Designing a minibinder for NADPH-dependent 7-cyano-7-deazaguanine reductase

The target is NADPH-dependent 7-cyano-7-deazaguanine reductase from Chlorobium luteolum: MKQEILEVFDNTYPDRDYTIEIVNPEFTSVCPKTGLPDFGTITVSYIPDKTCIELKSLKYYFLEFRNAGIFYENVTNRILDDLVAVSSPRSMTVRTEWKARGGITETVTVSHNASA

The starting design is a helical minibinder of 80 residues: NNYVKELGNAEEMLRWMLRFFGTTFKTVEDLFEAIKMEFFSDQEVLDHLIEMMRHAAPEASPEEIEKAARIILEKYRKFQ

The predicted pose of the binder on its target:
């Protein structure tokens, strides 16, 4: 479904570990309780193995959440699972930072490390 | 005439916002009821409206967005 939008390309430097950091400050989803949009910044930080995530497809992948009623915690874990499934990174961290609602902010961080 | 034009632009942006986020709200009143339940200050409401418009109308300038958001905030104040 949303995962099928994602594309990857070959990592031409597989013999060294390097970190790719992708920031989307324009993420939006829907609060399942109130129906108001939630606004967040998503940071994906990963060390690629065989493939890298193609950025245009990632943009469209994020846009598919625009009307999805999903809690912050669940969307953060879903994004990690989907990105890990398509790119099999050596490690990946997904961090989401959400605009305040009633004076409260939330940040969610989830990580994946590949089994050796 | 400027006021009427400005109000028309704000109404257009509001309709675009509802269409962009539209599976969650069918009317302006539905949106305002949800805002009332979530936010307790005019500044929070303004900030949220600005963010909704930024996403729904990315081609609009920040000035156009803020101006429209402030007009809609005044509508919200009268709704209450």

The site centres on a hydrophobic patch formed by the target's L36, P37 and F39, which the binder covers with F21, F25, A34, H48 and M52. Around it, the binder's E38, E51 and R54 form salt bridges with the target's R101, K99 and E26, respectively, and binder E44 hydrogen bonds to the backbone of target G102 and G103.

All structures and binding outcomes here are computer predictions, not measurements. Each step makes a few swaps in the best design so far, called the reference.

Step 1 makes F20R, F25H and L31K, and predicted binding is reduced. In the reference, binder F20 rests against target R66, F25 covers target G35 and L36, and L31 grazes that same leucine. The variant cannot be placed reliably, so its contacts are unknown. Trading three hydrophobic side chains for polar or charged ones may disturb both the interface and the binder's core.

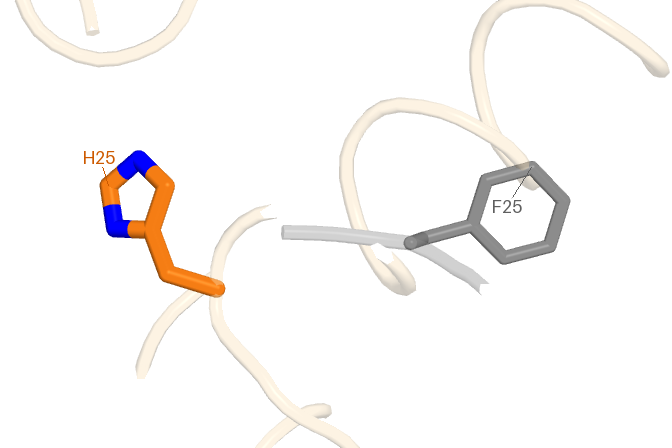
F25H, with the old binder laid onto the new pose, the old side chain gray and the new one orange; target residues, blue in the close-ups, are too distant to appear here. These views use one predicted model apiece and draw its polar contacts as dashes; some don't hold up in repeat predictions, and the text doesn't count them.

Step 2 combines T27N, I35L and P62K, leaving predicted binding about the same. Binder positions 27 and 62 have no lasting contact with the target before or after. L35 sits more fully against target L36 than the isoleucine does, but binder H48 loses touch with target P37, among other shifts. Gains and losses may cancel, and the swaps are set aside.

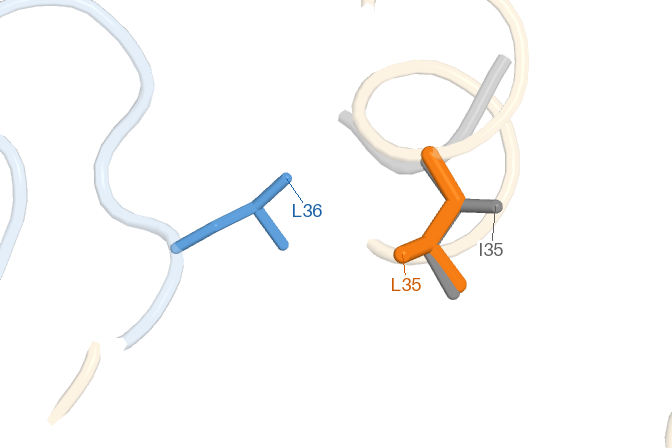
I35L beside the target's L36.

In step 3, F39Q and H48W come out level with the reference, which stays. Binder H48 touches target P37 and F39, while the larger tryptophan also reaches L36 and donates a hydrogen bond to the P37 backbone. Meanwhile, binder position 39 gives up its contact with target R101, and the salt bridge to target K99 disappears, perhaps offsetting any gain from the new ring.

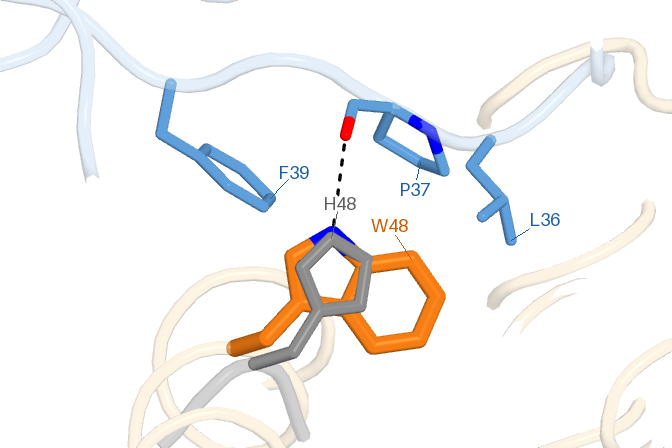
H48W with the target's L36, P37 and F39.

Step 4 tries F20Q, T24Q and F39D, and predicted binding is essentially unchanged. The two replaced phenylalanines lie against target R66 and R101, and neither polar substitute holds a steady contact. Binder position 24 leaves target G35 to touch V30 and hydrogen bond with N67 and the R66 backbone. The new polar contacts seem to make up for lost packing, but nothing is carried forward.

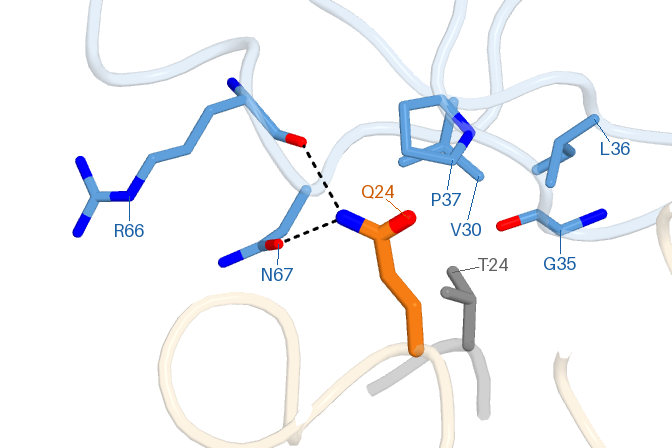
T24Q among the target's V30, G35, L36, P37, R66 and N67.

Step 5 introduces E38V, E44T and H55W, with no clear change in predicted binding. In the reference, these binder positions supply the salt bridge to target R101 and hydrogen bonds to the target backbone at G102, G103 and E26. The variant's placement is uncertain, so the tie is weak evidence that those interactions can be spared. The reference stands.

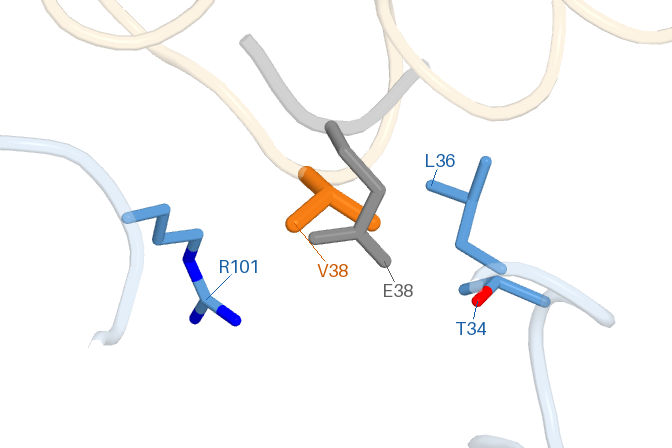
E38V with the target's T34, L36 and R101.

Step 6 pairs E38T with R54Y and comes out neither ahead nor behind in the prediction. The salt bridges to target R101 and E26 are lost, yet both partners stay engaged. Binder T38 touches target L36 and R101 and forms a backbone hydrogen bond with G102, while binder Y54 lies against target E26 and hydrogen bonds to it. Neutral contacts can apparently stand in for charge pairs here, though neither swap is kept.

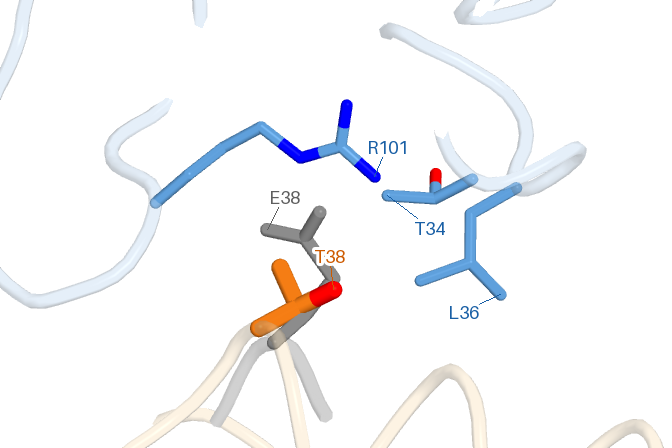
E38T with the target's T34, L36 and R101.

With M17I and M37E, step 7 comes out behind in the prediction. Neither binder methionine has a steady target contact in the reference, and the variant has no dependable pose, so contacts do not explain the loss. One possibility is that isoleucine, which branches close to the backbone, fits the binder's second helix less well.

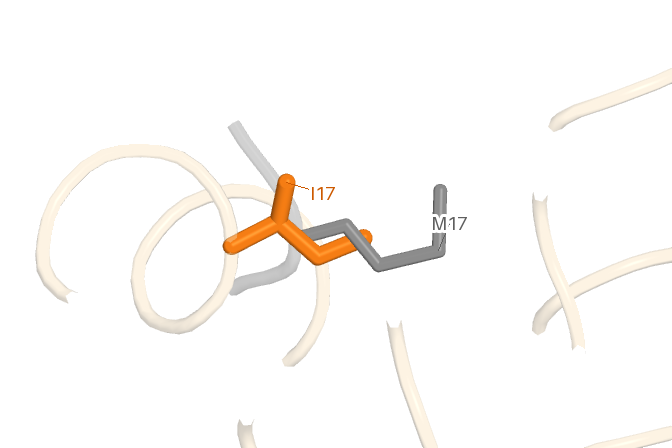
M17I, with no target residue near enough to be drawn.

Step 8 makes F20I, F39G and H55Y, and predicted binding holds about steady. Binder I20 meets target R66 through a backbone hydrogen bond in place of ring packing, and G39 loses the contact with target R101. Binder Y55 still covers target T28 and F39 but lacks the histidine's bond to the E26 backbone. New contacts elsewhere, including binder F25 with target P37, may compensate. The starting design remains the reference.

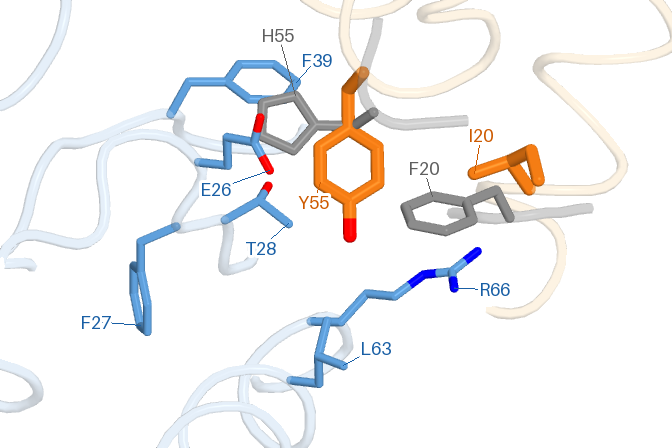
H55Y and F20I with the target's E26, F27, T28, F39, L63 and R66.

Step 9 brings in D30E and H48Y, and predicted binding is improved. Binder position 30 has no steady target contact in either form. Y48 keeps the histidine's contacts with target P37 and F39, extends to L36 and hydrogen bonds to the P37 backbone. A larger ring bearing a donor suits a hydrophobic patch with an available carbonyl, so it is the likelier cause, although it is not tested alone. Both swaps enter the reference.

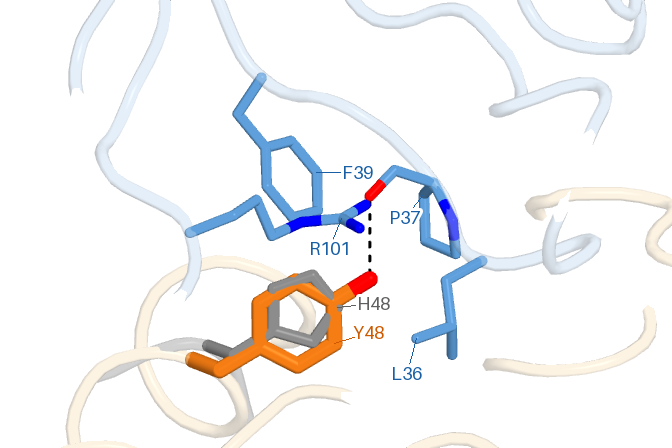
H48Y with the target's L36, P37, F39 and R101.

Step 10 tests N9S, Y48W and A56I, and predicted binding is about unchanged. Tryptophan does what tyrosine does, covering target L36, P37 and F39 and bonding to the P37 backbone, which suggests that the two rings are roughly interchangeable. Binder positions 9 and 56 make no lasting target contact. The reference keeps Y48.

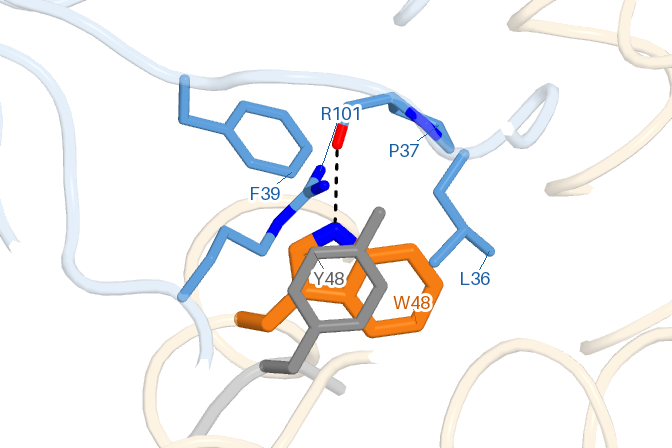
Y48W with the target's L36, P37, F39 and R101.

Step 11 joins F40M to Y48W and A56I, and comes out far ahead in the prediction. Binder F40 only brushes target G102, whereas M40 lies against R101, where a flexible methionine can follow the arginine's long side chain. W48 preserves the tyrosine's contacts, and I56 still has none. The binder's M17 and T23 also gain contact with target P37, and its I35 with target L36.

This variant differs from the previous one only in having M40 and retaining N9. That points to M40, though it may need the other two swaps to have its effect. All three are carried forward.

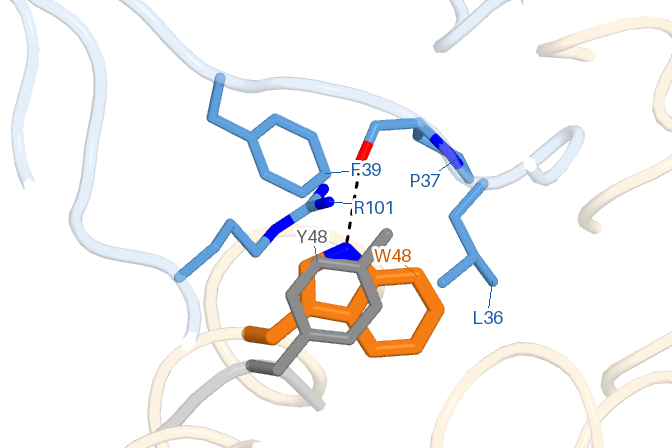
Y48W, here accompanied by F40M and A56I, with the target's L36, P37, F39 and R101.

Step 12 makes F20Y, E44F and W48F, and predicted binding is greatly reduced. Binder Y20 still rests on target R66 but loses its backbone hydrogen bond. F44 cannot accept the hydrogen bonds that glutamate takes from the target backbone at G102 and G103, and it loses steady contact. F48 covers the same target patch as tryptophan but has no donor for the P37 carbonyl. The lost hydrogen bonds are a plausible cause, although the share of each swap is unknown.

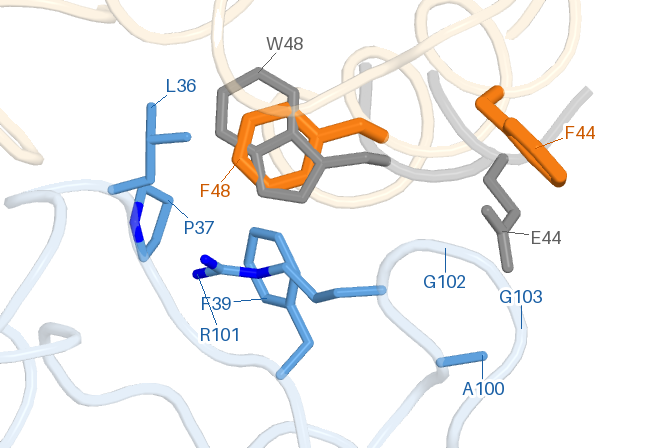
W48F and E44F with the target's L36, P37, F39 and A100 through G103.

In step 13, G22R, R54Y and H55R come out far behind in the prediction. Binder position 22 loses a glancing contact with target N67. Y54 gives up the salt bridge to target E26 and, unlike in step 6, finds no replacement. R55 retains target F39 but loses the histidine's contact with T28 and its hydrogen bonds to E26. The whole binder shifts, and its F20 leaves target R66. Releasing both holds on E26 together may unseat this edge of the interface.

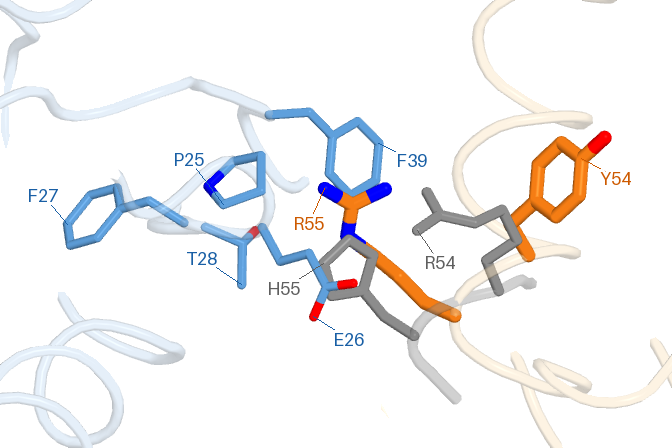
H55R and R54Y with the target's P25, E26, F27, T28 and F39.

Step 14 combines F39Q, R70E and I72Q, and predicted binding is slightly improved. Binder position 39 only skims target G102 before and after, and positions 70 and 72, in the last helix, make no steady target contact. The contacts offer no explanation for this small gain. The three swaps join the reference.

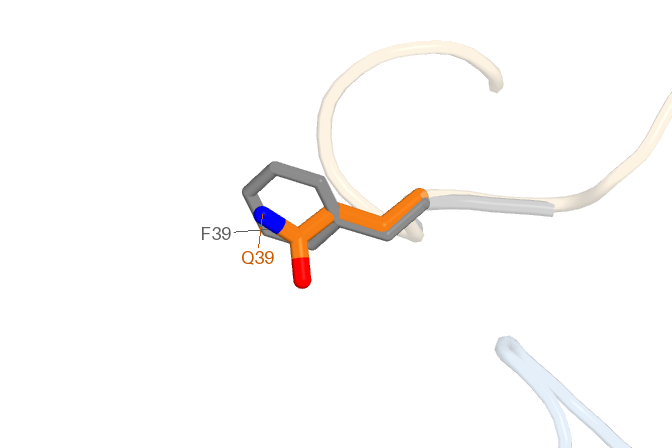
F39Q in the binder, with no target residue near enough to be drawn.

Step 15 makes I35V and R54K, and predicted binding is sharply reduced. The smaller valine still touches target L36, but lysine does not maintain the arginine's salt bridge to target E26. The binder's M17 and T23 also come away from target P37, and its E38 loses a hydrogen bond to target T34. Both swaps are chemically conservative, yet either the reduced bulk or the lost charge pair could loosen the fit.

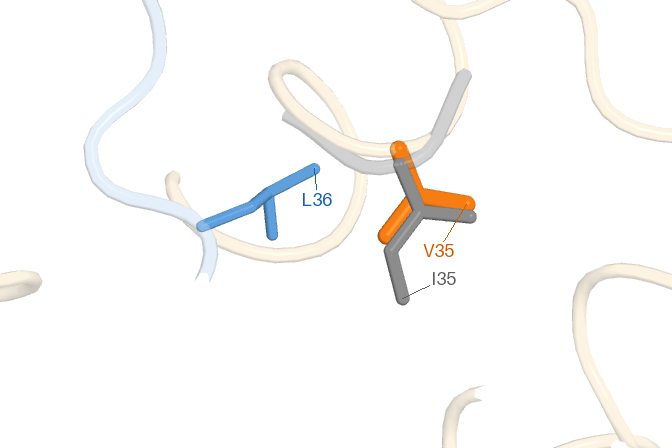
I35V beside the target's L36.

Step 16, with M17I, K36E and K67A, comes out behind in the prediction. Binder M17 reaches target P37 and the shorter isoleucine does not, while binder T23 moves from that proline to target G35. Binder positions 36 and 67 have no steady target contact. M17I also appears in the loss at step 7, which makes it the main suspect, though it is never isolated.

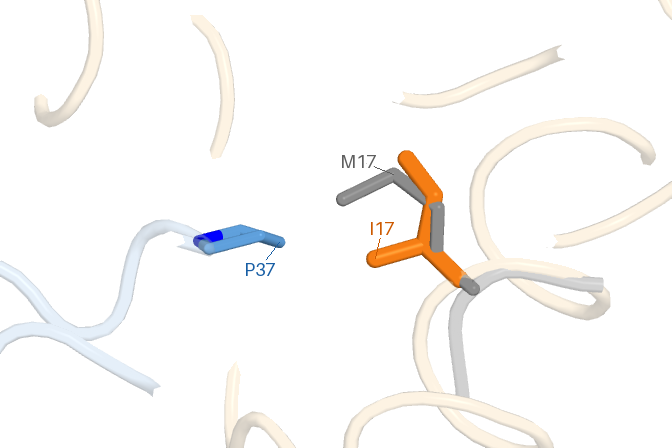
M17I beside the target's P37.

Step 17 pairs I35M with K67A, and predicted binding is improved. Binder M35 lies against target L36 as isoleucine does, A67 stays out of contact, and binder M17 loses its touch on target P37. The contacts alone therefore do not account for the gain. A longer, unbranched side chain may fit L36 more closely, or alanine may favor the binder's last helix. Both swaps are kept.

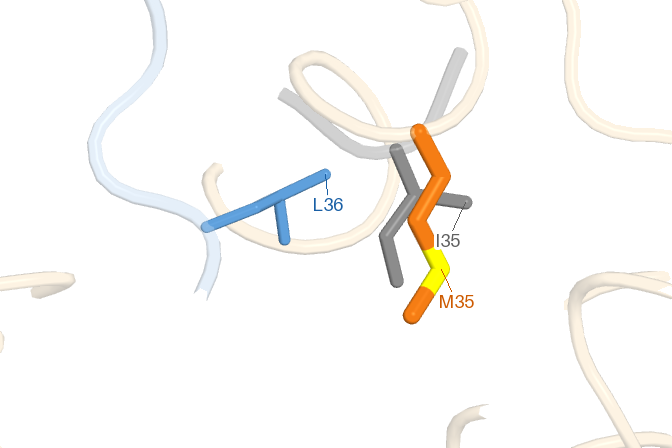
I35M beside the target's L36.

Step 18 tries M37E and R54K, and predicted binding is about the same, so neither is adopted. Binder E37 touches target T34 as methionine does. K54 again loses the salt bridge to target E26, but binder E51 no longer sits close to that like charge and gains contact with target K99. The bridge thus seems dispensable in some settings, which shifts suspicion for step 15 toward I35V. Likewise, the tolerance of M37E here points toward M17I in step 7.

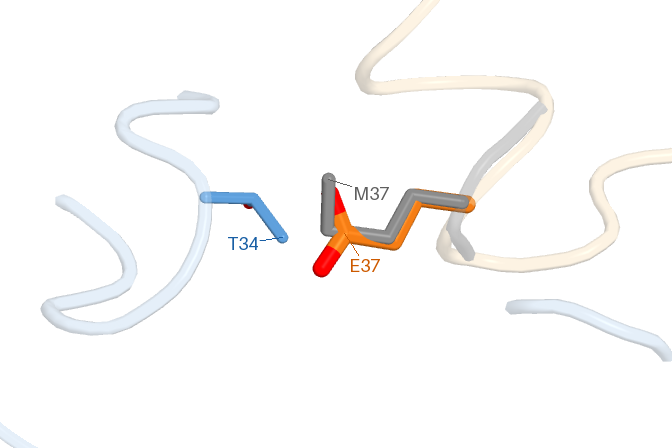
M37E beside the target's T34.

The best design overall comes from step 17 and carries D30E, I35M, F39Q, F40M, H48W, A56I, K67A, R70E and I72Q. It comes out far ahead of the start in the prediction, with a confidently modelled interface.

Its sequence is: NNYVKELGNAEEMLRWMLRFFGTTFKTVEELFEAMKMEQMSDQEVLDWLIEMMRHIAPEASPEEIEAAAEIQLEKYRKFQ

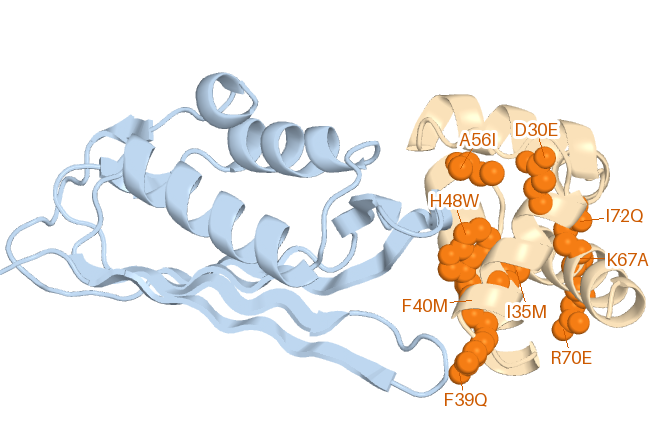
The final complex, with the target pale blue, the binder pale orange and the side chains that differ from the start shown as orange spheres.

Against this target, the predictions favor broad hydrophobic cover of L36, P37 and F39. Binder position 48 does best with a large ring that can also donate a hydrogen bond to the P37 backbone, either tryptophan or tyrosine. The binder's F21, F25, A34, M35 and M52 complete the cover. Methionine at binder position 40, lying against target R101, accompanies the largest predicted gain.

Around that patch, the favored design places E38 against target T34 and R101, E44 at the backbone of target G102 and G103, and F20 against target L63 and R66. Its R54 pairs with target E26, and its H55 covers target E26, T28 and F39. Several of these outer positions tolerate change when other contacts take over. The predictions argue against removing several hydrogen bonds without replacement, releasing target E26 from both binder positions 54 and 55, or making binder positions 20, 25 and 31 polar together. They also disfavor designs with valine at binder position 35 or isoleucine at 17, though each of these preferences is inferred from swaps made in combination.